A helix that exposes leucine and alanine beside the edge of a β-strand poses two chemical problems at once. The helix offers greasy surface to cover, while the strand offers backbone groups that need precisely placed hydrogen-bond partners. This site, on a glycosyltransferase from Cyanophyceae, had both, and the binder was a nanobody. All structures and binding effects here were computed, and none should be taken as an experimental result.

Target: MTHFGIICPAATGHLNPMTTLGYELQRRGHRVTVLGIEDAQPKVLAAGLEFQVIGKSDFPKGATKDLFTQLGNLSGFKVLQYTIKWITKAAKMSLRDAPEAIKAVGIGV

Starting nanobody: QVKLQESGGGLVQPGGSLRLSCASSVPISDSNNMGWYRQAPGKQRELVAGIFYGGVIRYADSVKGRFTISRDDAKNTVFLQMNSLTTEDTAVYYCNAIFPDGDRYPAYWGQGTQVTVSS

A model of the two together, with the target as the first chain:
């Protein structure tokens, strides 16, 4: 049995492939914990997976709704710029917070 | 702290029925996920049935139509009704639950109960 960590990108719209992967790993007898922002919690738990919140200060509850509201107010190239900025923020957060969370839940040992 | 205790396993003939129970030491109303997994000798553990966050109910394909998961919050217990059993259902059955603990959603496991389907 291996304990896998799945670091979720901060966009909740992409959770389905990751929870499908997590579910399949769990079926094969592995332990799986998803590391993600608070807004990911409902989908991750609905998939039957363990969850660890990361990035609470950067991505508080409601951050994904705020993201889509901001994207809806933009057009053209500005949508791409904002999306890249958000992805970069999520990547920096993940690099900062994921190692501590991995240690705390015992992933990869 | 959190303790899960399975009961109701045993020996049963093919075509028979069993009802498994999982009693929790803490209120199951606090649980995000409750479910049943099984492991046969030489096989990987697999999900049998689960009641997950948001009321999502899932079954393994091999048990759909034969097994039913339910919960009774007043009895602090989750159940697995197993009908039309076959020898392929022989396994140790484990109760599993996720109880939130701050920013963590860890899983807890029972000790398991043996189910043996044999002529």
């Amino acid at each position: 049995m291996t304990h896998f960590g799945i670091i979720c990108p901060a966009a909740t719209g992409h959770l389905n492939p990751m929870t499908t992967l997590g579910y399949e790993l769990q079926r094969r007898g592995h332990r799986v914990t998803v590391l993600g922002i608070e807004d990911a919690q409902p989908k991750v738990l609905a998939a039957g997976l363990e969850f660890q919140v990361i990035g609470k200060s950067d991505f508080p509850k409601g951050a994904t709704k705020d993201l889509f509201t901001q994207l809806g107010n933009l057009s053209g190239f500005k949508v791409l710029q904002y999306t890249i900025k958000w992805i970069t923020k999520a990547a920096k957060m993940s690099l900062r917070d994921a190692p501590e969370a991995i240690k705390a839940v015992g992933i990869g040992v | 702290q959190v303790k899960l205790q399975e009961s109701g396993g045993g020996l049963v003939q093919p075509g028979g029925s069993l009802r498994l129970s999982c009693a929790s030491s803490v209120p199951i109303s606090d649980s995000n996920n409750m479910g049943w997994y099984r492991q046969a000798p030489g096989k990987q553990r697999e999900l049998v049935a689960g009641i997950f966050y948001g009321g999502v109910i899932r079954y393994a394909d091999s048990v759909k139509g034969r097994f039913t998961i339910s919960r009774d919050d007043a009895k602090n217990t989750v159940f697995l009704q197993m009908n039309s059993l076959t020898t392929e259902d022989t396994a140790v059955y484990y109760c599993n639950a996720i109880f939130p603990d701050g920013d963590r959603y860890p899983a807890y496991w029972g000790q398991g109960t043996q189910v043996t389907v044999s002529s």

Residues are numbered sequentially along each chain, without an antibody numbering scheme, and all edits are to the binder. At the start, its CDR1 and CDR2 loops sat against the target helix around L45, while CDR3 ran along the target strand from E50 to V53.

## Variant 1: Y53R and Y105D

One would expect the Y53R, Y105D variant to bind far more weakly than the starting design. Binder Y53 in CDR2 had covered target Q41, P42 and L45, and Y105 in CDR3 had lain against target Q41, L45 and F51. No reliable pose emerged, perhaps because two charges replaced rings on a largely nonpolar patch.

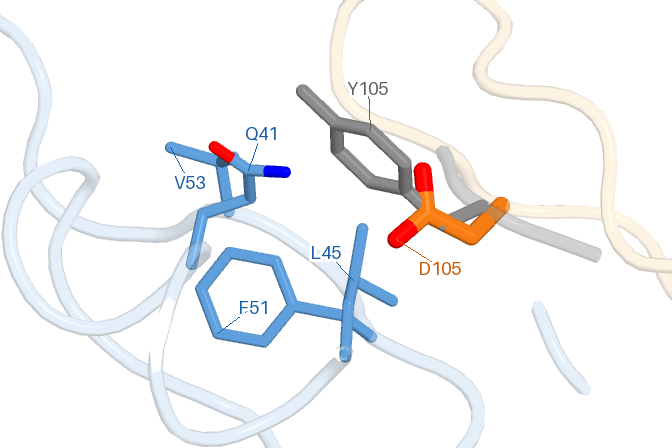
Y105D overlaid on the earlier pose near target Q41, L45 and F51, with the old side chain gray, the new one orange and target residues blue. In every panel, a dashed line is a polar contact in that particular model; the description keeps to bonds found in a majority of the models.

## Variant 2: I98L and D103P

Computationally, the binder carrying I98L and D103P in CDR3 bound less well than the starting design. Binder I98 had rested on target L45, which leucine only grazed. Proline kept D103's backbone hydrogen bond to target V53 but lost its packing and its salt bridge to target K56. Either edit could have been responsible.

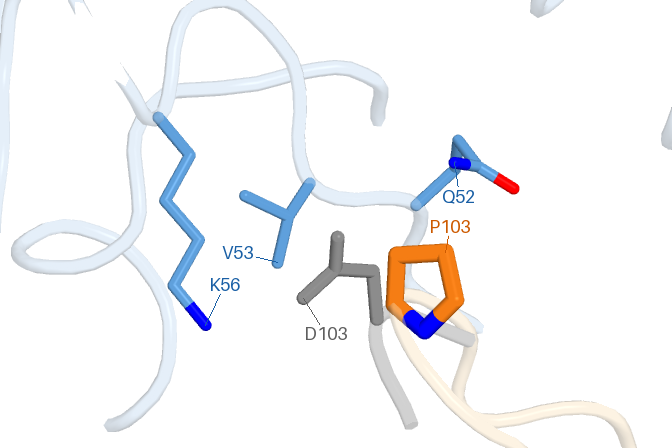
D103P beside target Q52, V53 and K56.

## Variant 3: Y53Q and R58N

Introduced together in CDR2, Y53Q and R58N were predicted to be about neutral for binding. Glutamine gave up the tyrosine's contact with target P42, but stayed on target L45 and hydrogen-bonded to target Q41, which may have compensated. Binder position 58 hardly reached the target before or after. The starting design stayed in place.

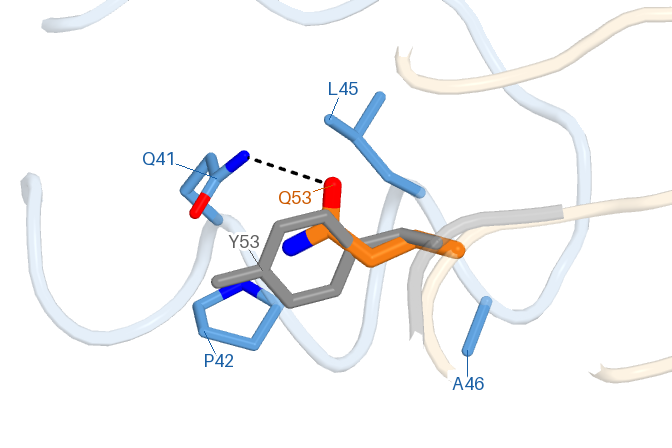
Y53Q among target Q41, P42, L45 and A46.

## Variant 4: N33W and Y53N

The N33W, Y53N variant would be expected to bind much more weakly than the starting design. Binder N33 in CDR1 had hydrogen-bonded to the backbone of target L45. Tryptophan may have been too bulky there, and asparagine too short to cover the helix as Y53 had, but with no dependable pose, neither idea could be checked.

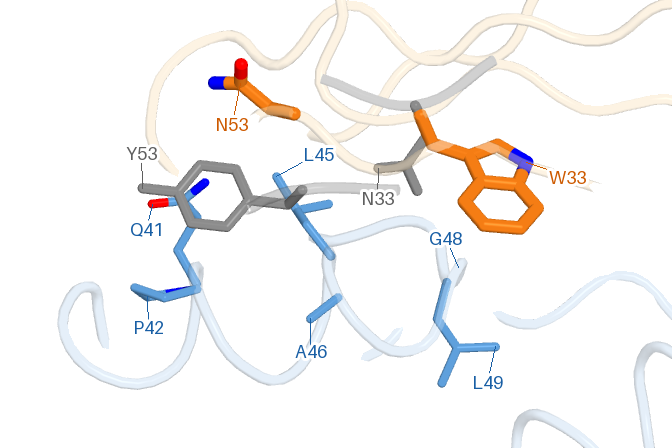
N33W and Y53N overlaid on the earlier pose near target Q41, P42, L45 and G48.

## Variant 5: F52L and I98L

In the calculations, F52L with I98L compared unfavorably with the starting design. Binder F52 in CDR2 had spanned target A46 and G48, whereas leucine reached only A46. Binder position 98 also shifted from target L45 to G48. Both edits stayed hydrophobic, so shape probably mattered.

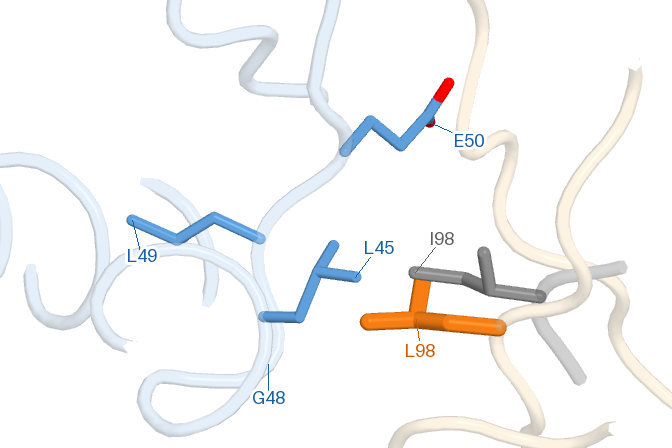
I98L near target L45, G48, L49 and E50.

## Variant 6: F52Y and R104H

Together, F52Y and R104H were a predicted improvement for binding. Binder Y52 covered target A47 as well as A46 and G48, residues small enough to let a ring lie close. In CDR3, R104 had only brushed the target, while histidine hydrogen-bonded to target Q52 and packed against target V105.

The binder's framework also gained contacts with target R27 and G29 while losing one with R28, and binder R58 settled against target Y23. The credit could not be divided, and both edits were carried forward in the new best design so far.

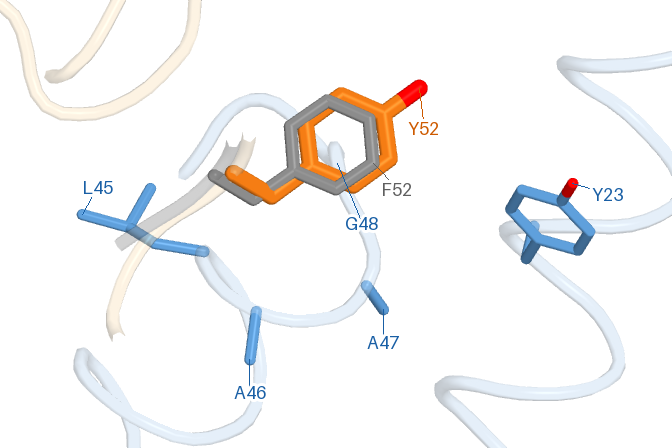
F52Y over target A46, A47 and G48.

## Variant 7: Y53D and Y105L

One would expect Y53D with Y105L to bind far more weakly than the best design so far. Both binder tyrosines had flanked target L45, and Y105's side chain had hydrogen-bonded to target Q41. Leucine cannot make that bond, and aspartate is a poor cover for a greasy surface, which may explain why no convincing pose was found.

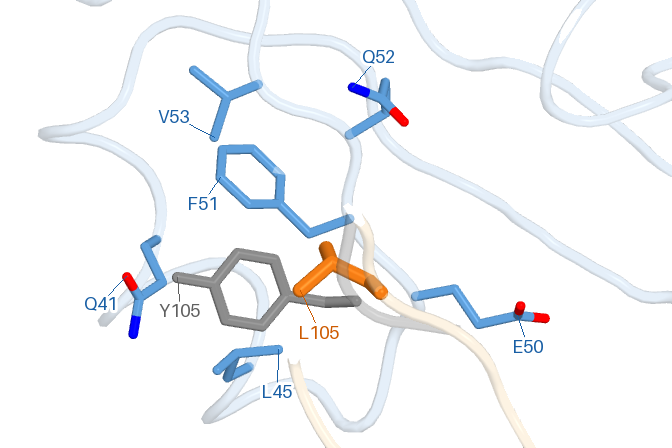
Y105L overlaid on the earlier pose near target Q41, L45 and F51.

## Variant 8: V56L and R58Y

Computationally, the binder carrying V56L and R58Y in CDR2 bound much less well than the best design so far. Binder V56 had only skimmed target A46, and R58 had leaned on target Y23. The variant had no trustworthy pose, and these modest contacts do not explain so large a loss.

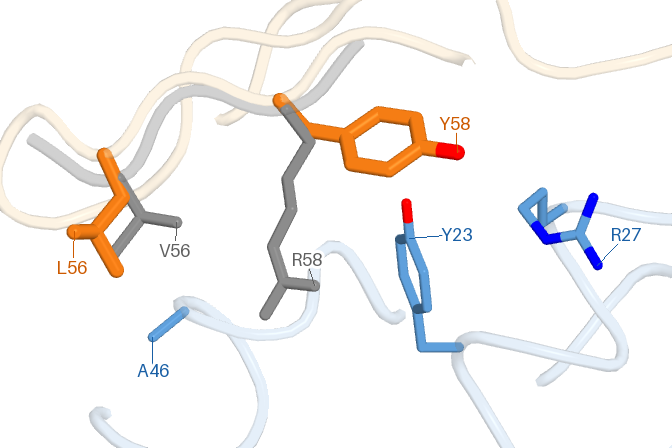
R58Y and V56L overlaid on the earlier pose near target Y23, R27 and A46.

## Variant 9: Y52D and D103E

Introduced into this binder, Y52D and D103E were a large predicted setback. Aspartate put a charge where a ring had covered target A46, A47 and G48. Glutamate kept the charge that had paired with target K56, but on a longer arm. The lost ring seems the likelier cause, though the pose was too uncertain to tell.

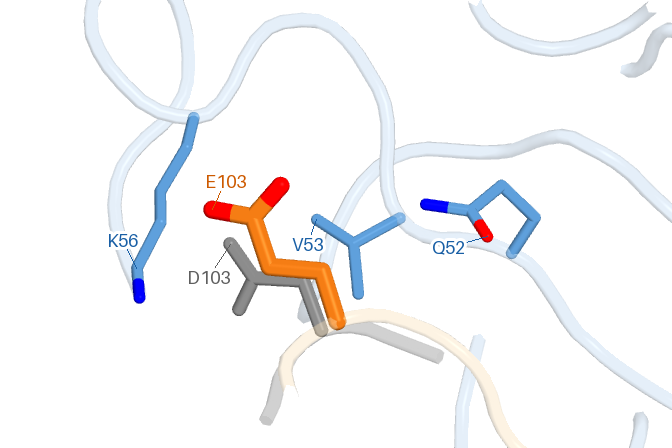
D103E with target Q52, V53 and K56.

## Variant 10: Y52V and D103T

The Y52V, D103T variant would be expected to bind more weakly than the best design so far. Valine touched only target A46. Threonine kept the backbone bonds to the strand and added a hydrogen bond to target Q52, but no longer reached target K56. The binder's framework also lost its bond to target G29.

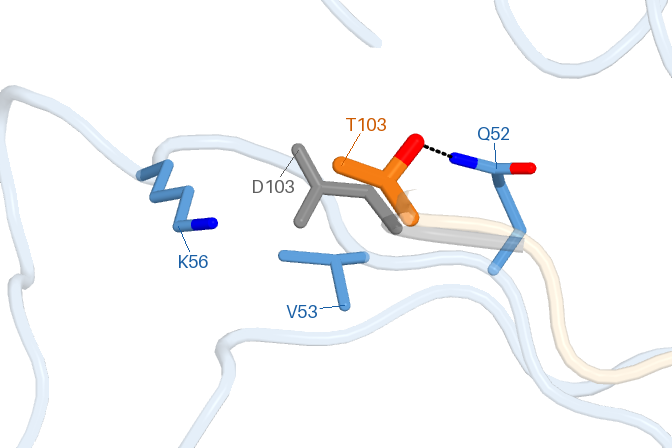
D103T beside target Q52, V53 and K56.

## Variant 11: N32S and D103P

In the calculations, N32S with D103P fared far worse than the best design so far. Binder N32 in CDR1 had touched target L45, while serine made no lasting contact. Proline lost the links to target Q52, V53 and K56 and lay against target R96 instead. Since it had kept the V53 bond in variant 2, proline alone may not explain the shift.

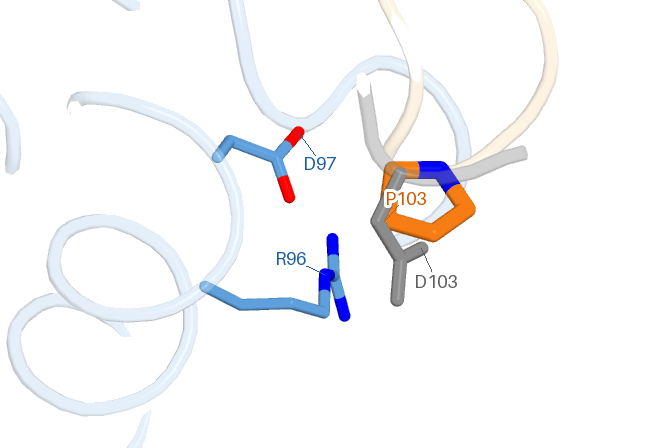
D103P near target R96 and D97, with the old binder overlaid on the new pose.

## Variant 12: N32Y and N33S

As a pair, N32Y and N33S were predicted to be a severe setback for binding, and gave no reliable pose. Both binder asparagines had met target L45. Tyrosine may have crowded the helix, or serine may have been too short to keep N33's hydrogen bond.

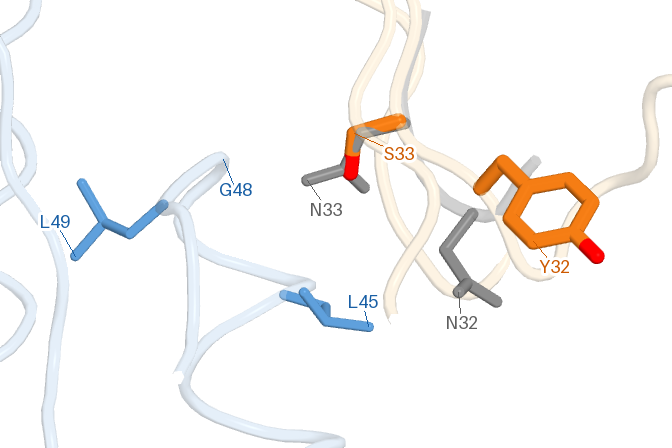
N33S and N32Y overlaid on the earlier pose near target L45, G48 and L49.

## Variant 13: N33Y and R58Y

One would expect N33Y with R58Y to bind much more weakly than the best design so far. Rings replaced the amide bonded to target L45 and the arginine lying on target Y23, and no credible pose remained. Both positions had appeared in earlier large losses, so neither could be singled out.

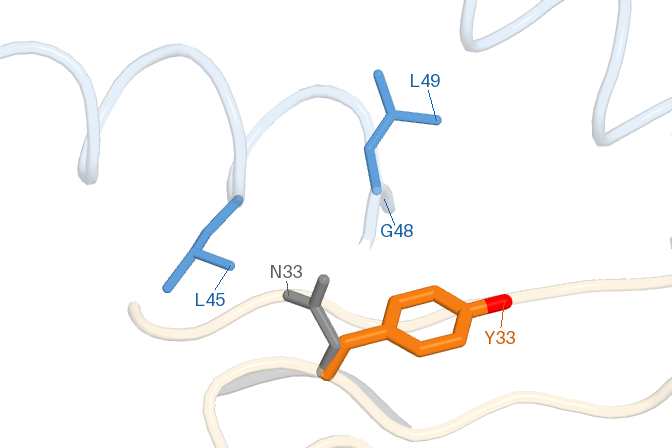
N33Y overlaid on the earlier pose near target L45, G48 and L49.

## Variant 14: N33I and Y105M

Computationally, the binder carrying N33I and Y105M bound far less well than the best design so far, again without a dependable pose. Isoleucine's side chain cannot hydrogen-bond to the backbone of target L45, and methionine lacks the flat ring that had met target Q41, L45 and F51. Hydrophobicity alone was apparently not enough.

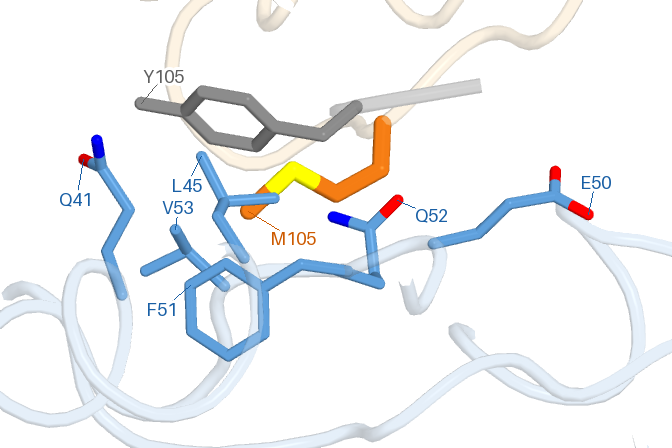
Y105M overlaid on the earlier pose near target Q41, L45 and F51.

## Variant 15: P100K and D103N

Introduced into CDR3, P100K and D103N were a predicted improvement for binding. Asparagine kept the backbone bonds to target Q52 and V53 and traded the salt bridge to target K56 for a hydrogen bond, suggesting that the negative charge was dispensable. Binder position 100 made no steady contact before or after, so the contacts do not clearly explain the gain. Both edits were carried forward.

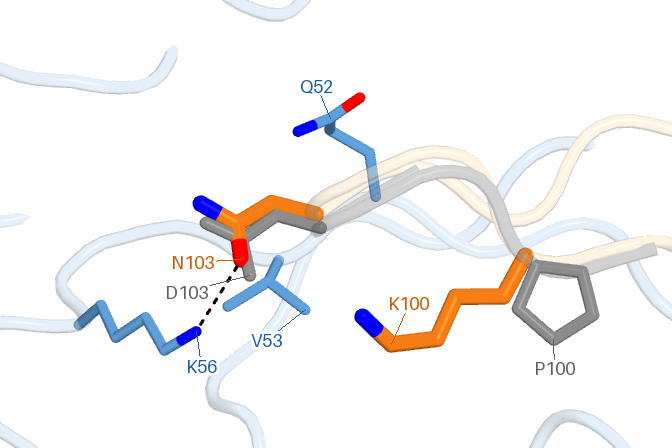
D103N and P100K, shown with target Q52, V53 and K56.

## Variant 16: Y52T and N103S

The Y52T, N103S variant would be expected to bind more weakly than the new best design so far. Threonine hydrogen-bonded to the backbone of target A46 but left A47 and G48 uncovered. Serine gained a bond to target Q52 and lost the one to K56. As in variant 10, extra hydrogen bonds did not seem to repay the lost coverage, and framework contacts with target R27 and G29 disappeared.

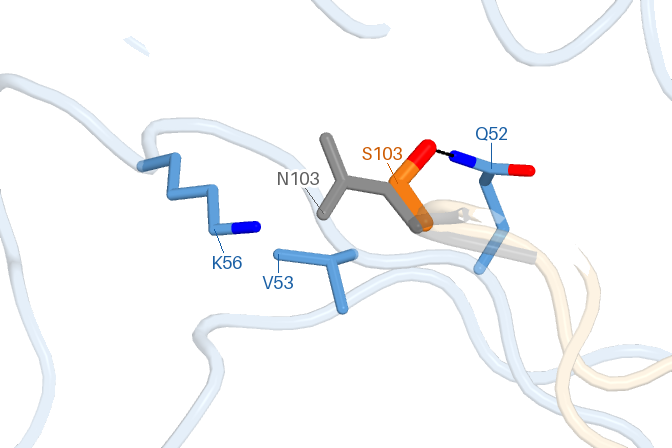
N103S beside target Q52, V53 and K56.

## What this target wants

The best design overall was variant 15, carrying F52Y, P100K, D103N and R104H. It was predicted to bind far better than the start, with moderate confidence in its modelled interface.

Final nanobody: QVKLQESGGGLVQPGGSLRLSCASSVPISDSNNMGWYRQAPGKQRELVAGIYYGGVIRYADSVKGRFTISRDDAKNTVFLQMNSLTTEDTAVYYCNAIFKDGNHYPAYWGQGTQVTVSS

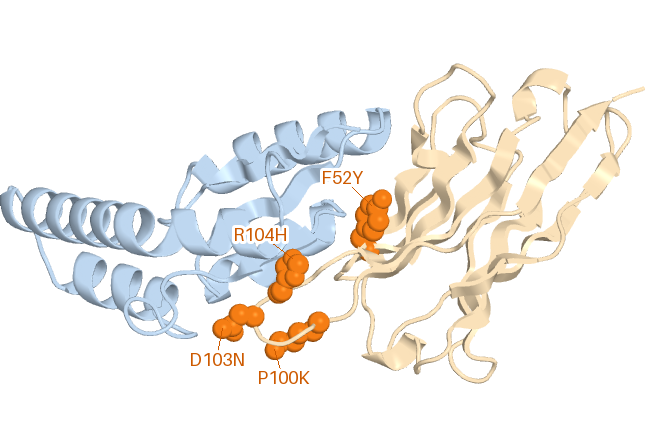
The final complex, with the target pale blue, the binder pale orange and side chains that differ from the start as orange spheres.

Because edits always came in pairs, preferences at single positions remain inferences. On the helix, the predictions favored an aromatic ring at binder position 52, with tyrosine covering target A46 to G48. Around target L45, they favored keeping binder N33 for its hydrogen bond, and I98 and Y105 for packing. Binder position 53 suited tyrosine and appeared to tolerate glutamine.

Along the strand, the predictions favored backbone pairing through binder positions 103, 105 and 107, with asparagine or aspartate at 103 reaching target K56, and histidine at 104 against target Q52 and V105. Binder framework residues Y37, R45 and L47 added contacts with target Q26, G29 and R27, respectively.

The computed outcomes argued against nonaromatic residues at binder positions 52 and 105, charges at 53, replacing N33, tyrosine at 58, leucine at 98, and proline or short hydroxyl side chains at 103.